The target was a thioredoxin, a small disulfide-reducing protein, from a fungus of the class Agaricomycetes. The site covered its active-site region and the neighboring loops, along with part of a helix and a strand.

Target sequence: MDATPKVFEDIVLKGGRKPVIVDFYADWCQPCRMLSPTLEQYTEDKSITDGKEFDLVTVDIDKQQELAAQYQVKSLPTVIAFKNGKQIDSFVGAIAPGLVRKFLMSL

Starting binder, a nanobody: QVQLQESGGGLVQAGGSLRLSCAASGTTDPIYAMGWYRQAPGKEREFVAAITWDGSTTYADSVKGRFTISRDNAKNTVYLQMNSLKPEDTAVYYCAVFPDDERRGILKLYWGQGTQVTVSS

Backbone model:
Amino acid sequence: MDATPKVFEDIVLKGGRKPVIVDFYADWCQPCRMLSPTLEQYTEDKSITDGKEFDLVTVDIDKQQELAAQYQVKSLPTVIAFKNGKQIDSFVGAIAPGLVRKFLMSL
Amino acid sequence: QVQLQESGGGLVQAGGSLRLSCAASGTTDPIYAMGWYRQAPGKEREFVAAITWDGSTTYADSVKGRFTISRDNAKNTVYLQMNSLKPEDTAVYYCAVFPDDERRGILKLYWGQGTQVTVSS
Repeated sequence: MDATPKVFEDIVLKGGRKPVIVDFYADWCQPCRMLSPTLEQYTEDKSITDGKEFDLVTVDIDKQQELAAQYQVKSLPTVIAFKNGKQIDSFVGAIAPGLVRKFLMSL
Repeated sequence: QVQLQESGGGLVQAGGSLRLSCAASGTTDPIYAMGWYRQAPGKEREFVAAITWDGSTTYADSVKGRFTISRDNAKNTVYLQMNSLKPEDTAVYYCAVFPDDERRGILKLYWGQGTQVTVSS
């Protein structure tokens, strides 16, 4: 789901204990294009994550400049995990699928 | 430290043209993408155009057909040719560059200080 400020407020900031994964990307960013399908698959298919559930929110930095600035996005891709409306962990870069799973399982 | 030097801003009458330049230095990483963003008084910064190392371009709808982005990879320089300028194009224009950290699949993001473009009616 691509964010607007309202979607971000409603899904990410007002979220509960189910982690919300926020993927900051740009359309022209090829490493982002390599990572985003893995995030989508691993957040949709809870069999990959031993039954853990996640929400995924995508933020196009070219459309949401203020959100990118607010979270100090200085690299692409940047992935930030939220729980109970608070940032709890993050990573940068198109990391391998095994590392994506490890990140998700640690939340 | 990546350093960005913007130039080419100024005052121009509606219908006129300007060409912005931005030279990047201080990095040994290849620059994957370069782009322009702008911010008018009281408004959020908005995307204008981007160009990747292979010449692929992306434009905001509001400038498509009037602005042309290009780059000179040997000089690590991005250009924005702005034609048919309108008063609503008045803004501070920021250069952005995205060096590629090939070891980690990371595009870093660096911003210029901005150059003023003012289009009078």

Nothing here was measured: all structures and outcomes are predictions. Residues are numbered sequentially along each chain, without an antibody numbering scheme.

At the start, the binder's three variable loops, CDR1 to CDR3, met around target Trp28. CDR3 also formed backbone hydrogen bonds with target Lys74, Leu76 and Ala94, while the framework rested against target Asp62, Gln65 and Glu66. Each round made substitutions in the baseline, the best binder up to that point.

Round 1 changed leucine 109 to methionine in CDR3, where the leucine lay against target Lys74 and hydrogen-bonded to its backbone. The substitution presumably made the binder superior to the baseline, and it was kept. Methionine preserved both interactions and added target Ile61, Val73 and Ser75. Its longer, unbranched side chain probably reached further into this partly hydrophobic patch.

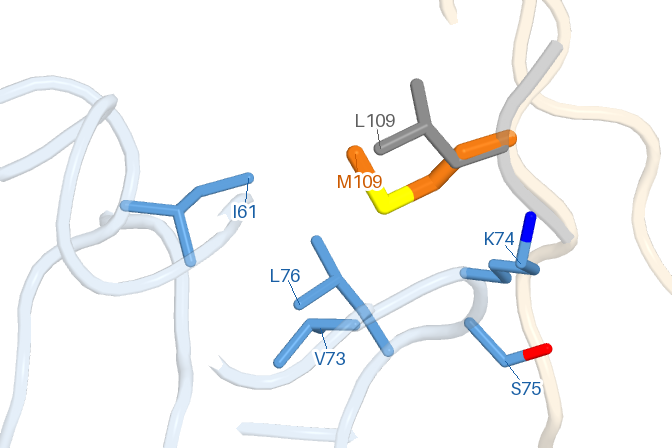
Leucine 109 to methionine near target Ile61 and Val73 to Leu76, with the old side chain gray, the new one orange and target residues blue. Each close-up shows one of several predicted models, with close polar atoms joined by dashes; the text follows the consensus of the predictions, so the two can differ.

Round 2 combined alanine 33 to phenylalanine in CDR1 with arginine 103 to glycine in CDR3. The alanine touched target Trp28, while the arginine had no stable partner. The pair was predicted to be highly unfavorable for binding. No reliable binding geometry emerged. A phenyl ring may have crowded the tryptophan, or glycine may have loosened the loop.

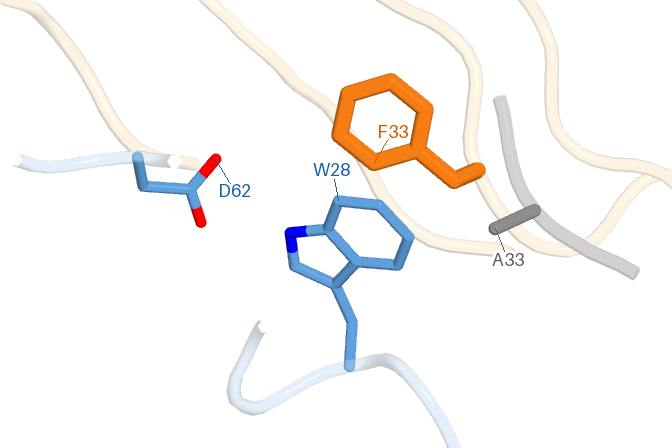
Alanine 33 to phenylalanine, with target Trp28 and Asp62.

Round 3 changed isoleucine 106 to phenylalanine and leucine 107 to methionine, both in CDR3. The isoleucine covered target Val92 and Gly93; the leucine touched target Trp28, Cys29 and Pro31 and formed a backbone bond with Leu76. These substitutions greatly weakened modelled binding, leaving no dependable complex. Both were hydrophobic, so shape seemed to matter along this stretch.

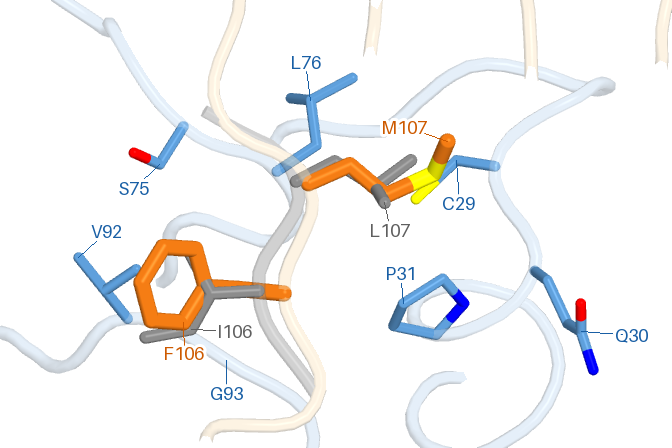
Leucine 107 to methionine and isoleucine 106 to phenylalanine, near target Cys29, Pro31, Leu76 and Val92.

Round 4 took phenylalanine 98, a CDR3 residue resting on target Trp28, to methionine. The predicted consequence was weakened binding. Methionine still reached the tryptophan, but binder Met109 lost target Val73. A flexible chain probably supported this junction less well than the flat phenyl ring.

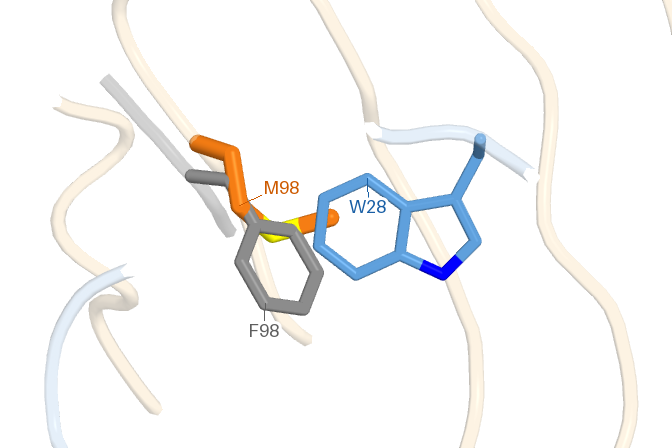
Phenylalanine 98 to methionine, beside target Trp28.

Round 5 changed tyrosine 32 to glutamine in CDR1, glycine 105 to methionine in CDR3, and methionine 109 to tyrosine. The tyrosine touched target Trp28 and Gln30 and hydrogen-bonded to their backbones, the glycine formed a backbone bond with target Ala94, and the methionine held the patch around target Lys74. Expected affinity fell sharply.

The binder shifted, and neither Gln32 nor Tyr109 held a lasting contact. CDR3 slid by two residues: Arg103, Met105 and Leu107 now bonded to the backbones of target Ala94, Leu76 and Lys74, respectively. Met105 also settled against target Trp28 and Cys29, suggesting that it competed for Leu107's place.

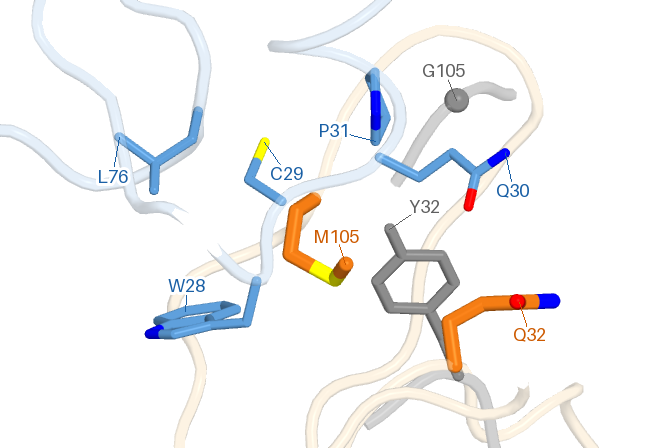
Glycine 105 to methionine and tyrosine 32 to glutamine near target Trp28 to Pro31 and Leu76, with the old binder laid onto the new pose.

Round 6 paired phenylalanine 98 to aspartate with glycine 105 to serine, at positions touching target Trp28 and the Ala94 backbone. For predicted binding, this was severely detrimental. The binder could not be placed with confidence. Burying a charge beside the tryptophan was a plausible cost, though serine may have contributed.

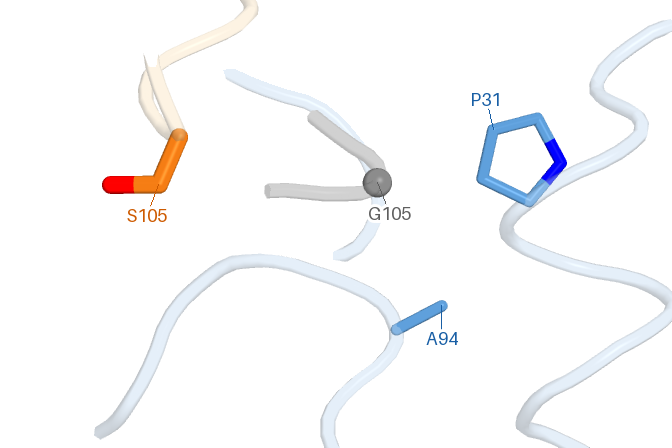
Glycine 105 to serine near target Pro31 and Ala94, overlaid on the baseline's pose.

Round 7 changed phenylalanine 98 to isoleucine, isoleucine 106 to leucine and methionine 109 to arginine. The old residues lay against target Trp28, Val92 and Gly93, and the Lys74 patch, respectively. The result was presumably far inferior to the baseline, with no well-defined complex. Losing the ring or placing arginine near a target lysine could each have hurt.

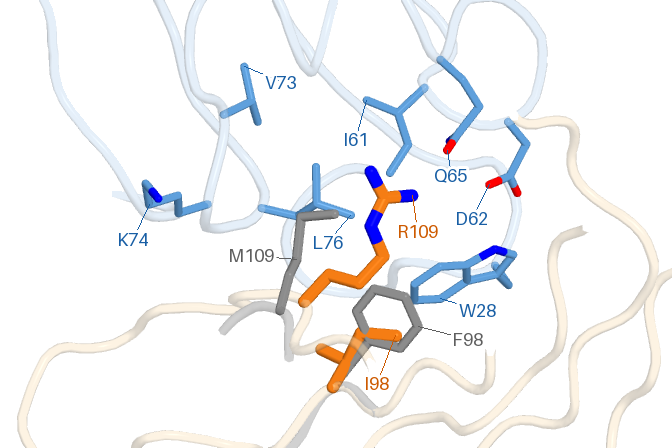
Methionine 109 to arginine and phenylalanine 98 to isoleucine near target Trp28, Ile61 and Lys74, overlaid on the baseline's pose.

Round 8 changed only leucine 107 to lysine, where the leucine nestled against target Trp28, Cys29 and Pro31 and bonded to the Leu76 backbone. This was computed to be highly unfavorable for binding. No trustworthy arrangement remained, probably because this nonpolar hollow offered nothing to compensate a buried charge.

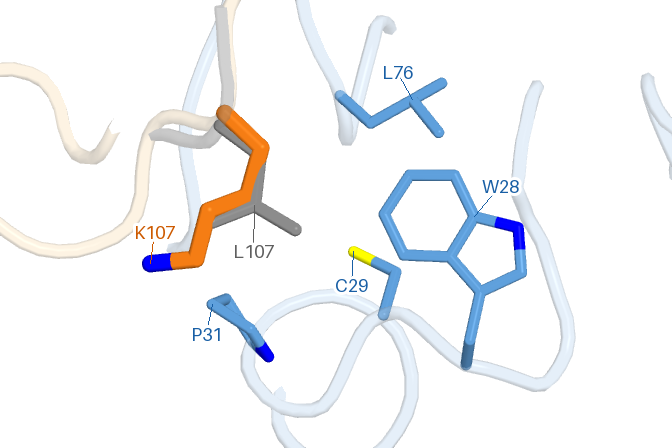
Leucine 107 to lysine, among target Trp28, Cys29, Pro31 and Leu76.

Round 9 changed phenylalanine 98 to tryptophan and isoleucine 106 to phenylalanine, at the contacts with target Trp28 and with Val92 and Gly93. The pair greatly weakened predicted binding. The new rings retained Trp28 and Val92, but Gly93 was lost, and binder Met109 left target Ile61, Val73 and Ser75. The extra bulk may have kept CDR3 from lying flush.

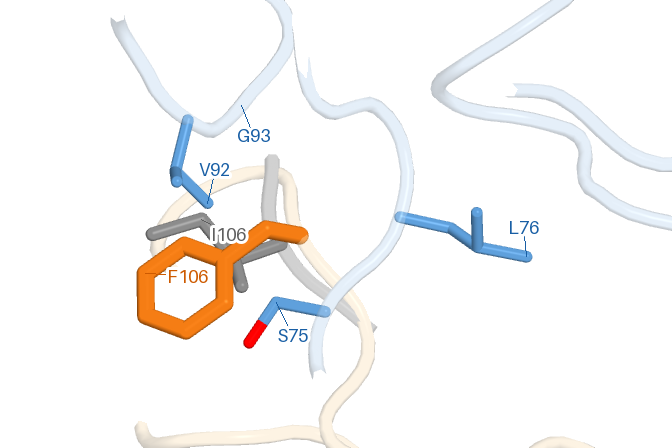
Isoleucine 106 to phenylalanine, near target Ser75, Leu76, Val92 and Gly93.

Round 10 changed threonine 52 to valine in CDR2, plus arginine 104 to threonine and lysine 108 to glutamine in CDR3. The old residues only grazed the target: at Trp28, at Gly93 and Ala94, and at Lys74 and Ser75, respectively. The modelled consequence was strengthened binding, and all three joined the baseline.

Val52 and Gln108 remained marginal, and Thr104 had no stable partner. Binder Tyr32 stopped packing against target Gln30, and Gly105 lost its bond to target Ala94. The contacts did not explain the gain.

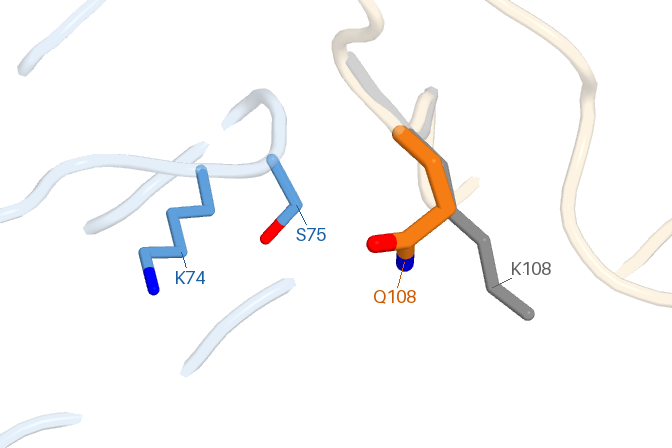
Lysine 108 to glutamine, beside target Lys74 and Ser75.

Round 11 changed tyrosine 32 to lysine, alanine 50 to arginine in CDR2, and leucine 107 to glutamate. The first two bordered target Trp28, and the leucine touched target Cys29, Pro31 and the Leu76 backbone. Expected affinity dropped steeply. No credible complex formed, plausibly because three charges now faced a largely nonpolar surface.

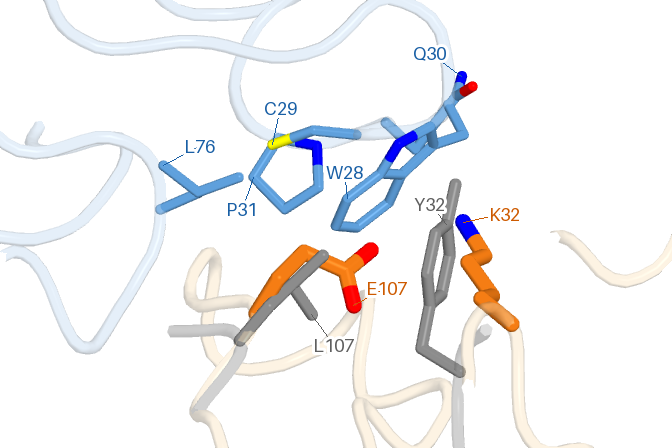
Leucine 107 to glutamate and tyrosine 32 to lysine, near target Trp28 to Pro31 and Leu76.

Round 12 combined glycine 105 to phenylalanine with leucine 107 to isoleucine. The glycine just brushed target Pro31, Leu76 and Pro77, while the leucine sat against target Cys29 and Pro31. For modelled binding, the pair was strongly detrimental.

Phe105 reached target Met34 and Ala94, bonding to the latter's backbone. Ile107 kept target Pro31 and the Leu76 bond but traded Cys29 for Trp28. The added contacts did not account for the decline; the ring or the altered branching may have strained the loop.

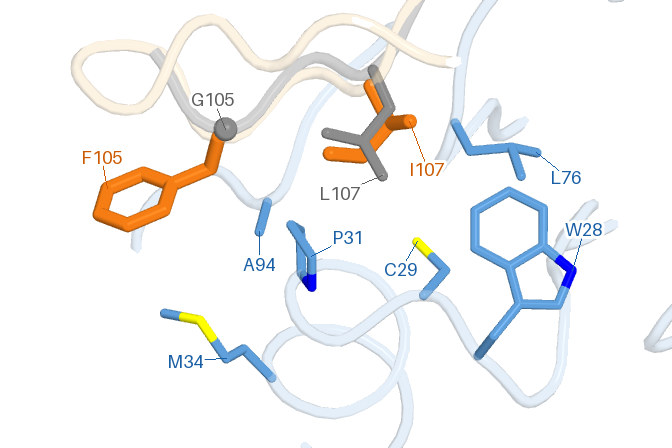
Leucine 107 to isoleucine and glycine 105 to phenylalanine, near target Cys29, Pro31, Met34 and Ala94.

Round 13 changed alanine 33 to serine, leucine 107 to lysine and methionine 109 back to leucine. The old residues met target Trp28, the hollow by Cys29, and the Lys74 patch. The binder presumably became far inferior to the baseline, and its position was unresolved. Lys107 could have sufficed, given its effect alone in round 8.

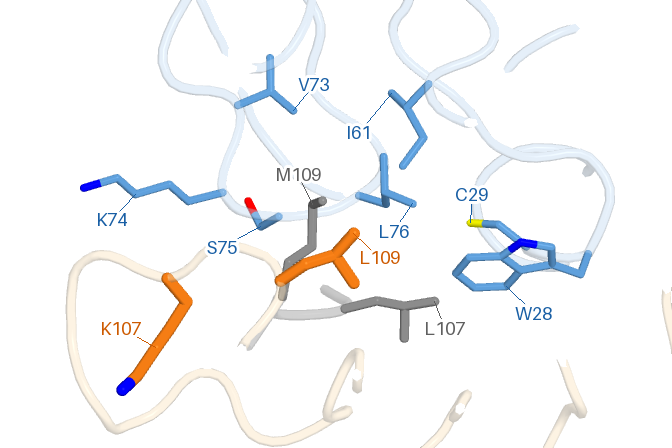
Leucine 107 to lysine and methionine 109 to leucine near target Trp28, Cys29 and Lys74, overlaid on the baseline's pose.

Round 14 changed alanine 50 to asparagine and glutamine 108 back to lysine. The alanine touched target Trp28, and the glutamine skimmed target Lys74 and Ser75. The pair was predicted to be favorable for binding and was carried forward. Both new residues kept the same partners. Asparagine may have fitted more snugly against the tryptophan, but the contacts gave no clear reason.

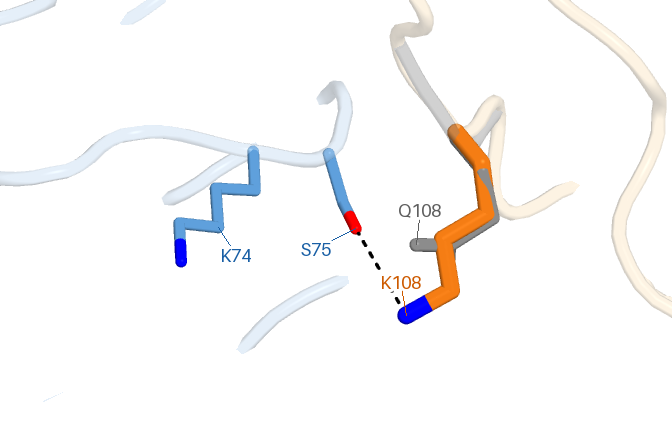
Glutamine 108 to lysine, beside target Lys74 and Ser75.

Round 15 paired tyrosine 32 to glutamine with isoleucine 106 to leucine. The tyrosine lay on target Trp28 and hydrogen-bonded to the Trp28 and Gln30 backbones; the isoleucine touched target Val92. These substitutions greatly weakened computed binding. Leu106 added target Gly93 and binder Leu107 gained Trp28, but Gln32 kept only the Trp28 hydrogen bond. Losing the tyrosine's ring and second bond seemed the likelier cost.

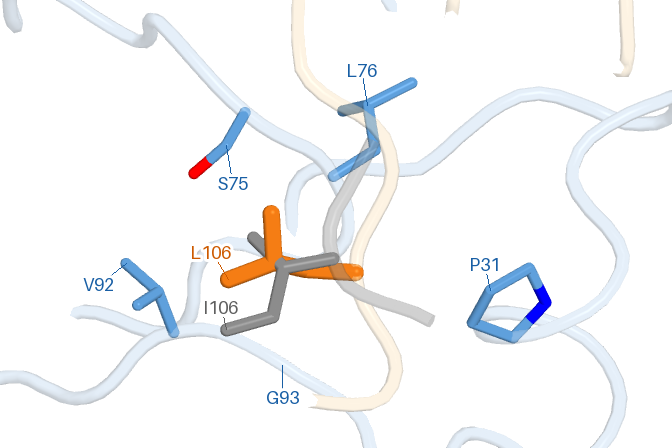
Isoleucine 106 to leucine, near target Ser75, Val92 and Gly93.

Round 16 changed valine 52 to tyrosine and phenylalanine 98 to asparagine. The valine grazed target Trp28, and the phenylalanine pressed against it. The predicted consequence was much weaker binding, without a reliable binding mode. The tryptophan may have lost a hydrophobic partner on one side and been crowded on another.

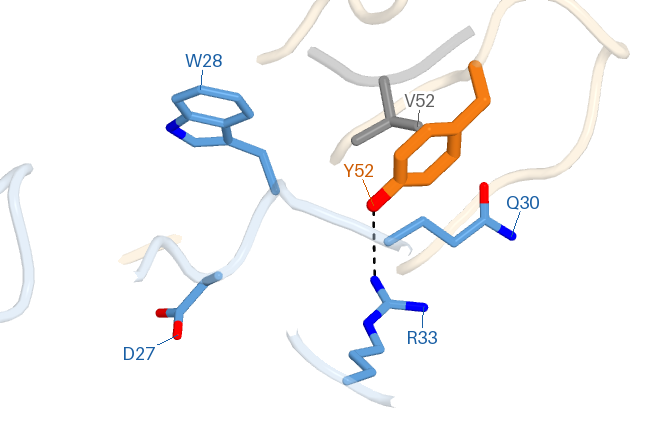
Valine 52 to tyrosine, near target Asp27, Trp28, Gln30 and Arg33.

Round 17 changed phenylalanine 98 to lysine and methionine 109 to aspartate, replacing residues that touched target Trp28, and Val73 and Lys74, respectively. Expected affinity decreased greatly. No convincing complex appeared. Any attraction between the aspartate and target Lys74 probably could not repay the loss of two hydrophobic side chains.

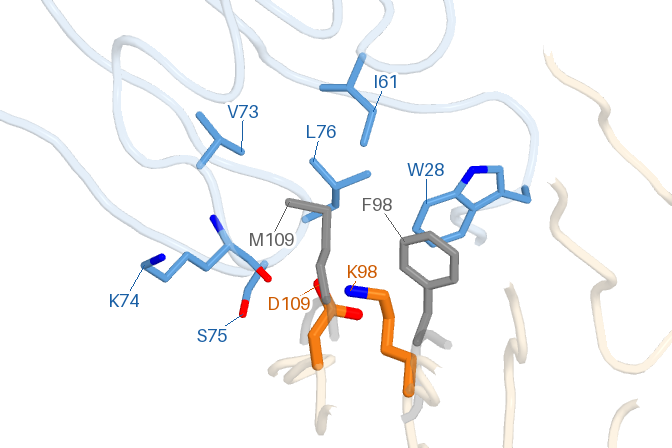
Methionine 109 to aspartate and phenylalanine 98 to lysine, near target Trp28, Val73 and Lys74.

Round 18 changed threonine 104 back to arginine and isoleucine 106 to leucine. The threonine had no lasting contact, and the isoleucine touched target Val92. For predicted binding, the pair was beneficial, and it entered the baseline.

Arg104 brushed target Gly93 and Ala94, Leu106 spanned target Ser75, Val92 and Gly93, and binder Leu107 regained target Trp28. Leucine may have seated the loop better, though its effect was not isolated. Its earlier appearances, in rounds 7 and 15, had coincided with the loss of binder Phe98 or Tyr32.

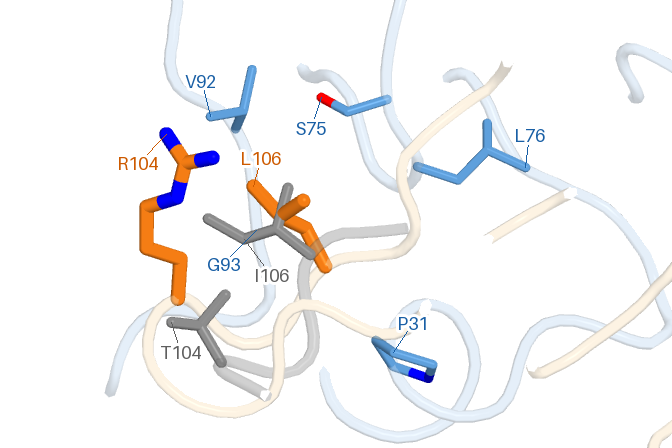
Isoleucine 106 to leucine and threonine 104 to arginine, near target Ser75, Val92 and Gly93.

Round 19 changed phenylalanine 98 to tryptophan and arginine 104 to threonine. The phenylalanine rested on target Trp28, and the arginine skimmed target Gly93 and Ala94. This presumably made the binder far inferior to the baseline.

Trp98 still met target Trp28, while Thr104 had no stable partner. Binder Arg45 traded packing for a hydrogen bond at target Gln65, Tyr32 stopped packing on target Gln30, and Leu107 lost target Trp28. Since Thr104 had been tolerated in round 10, the larger ring was the likelier cause.

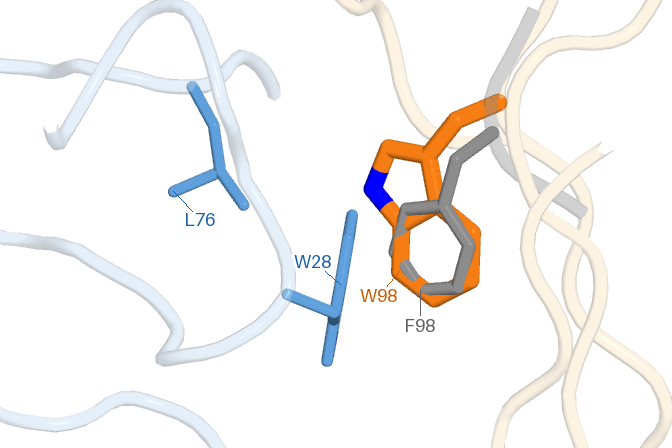
Phenylalanine 98 to tryptophan, beside target Trp28 and Leu76.

The best design came from round 18, with a confidently modelled interface and far better predicted binding than the start. Its net substitutions were alanine 50 to asparagine, threonine 52 to valine, isoleucine 106 to leucine and leucine 109 to methionine.

Final binder: QVQLQESGGGLVQAGGSLRLSCAASGTTDPIYAMGWYRQAPGKEREFVANIVWDGSTTYADSVKGRFTISRDNAKNTVYLQMNSLKPEDTAVYYCAVFPDDERRGLLKMYWGQGTQVTVSS

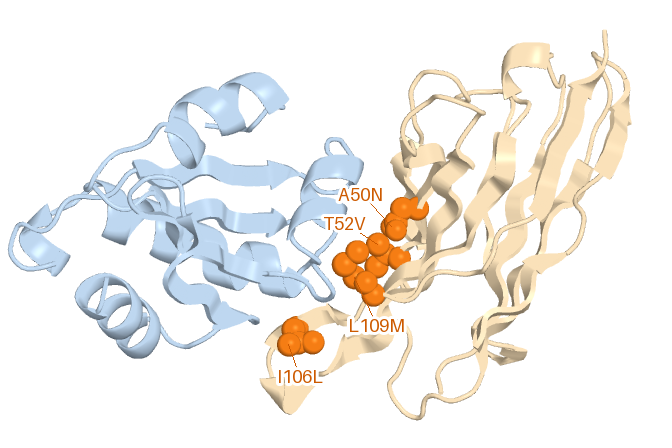
The final complex, with the target pale blue, the binder pale orange and side chains that differ from the start as orange spheres.

The predictions favored a binder that enclosed target Trp28 with aromatic Tyr32 and Phe98 and compact residues at 33 and 50. They also favored a CDR3 bonded to the backbones of target Lys74, Leu76 and Ala94, with glycine at 105, leucine at 106 over target Val92, leucine at 107 against target Cys29 and Pro31, and flexible methionine at 109. Binder Tyr37, Arg45 and Phe47 supplied framework contacts around target Asp62 and Gln65, though they were never varied.

The predictions argued against charges at binder positions 98, 107 and 109, extra bulk at 33, 105 and 106, and any tested replacement of Tyr32 or Phe98. Only the preferences at 98, 107 and 109 had support from single substitutions; the rest were inferred from combinations.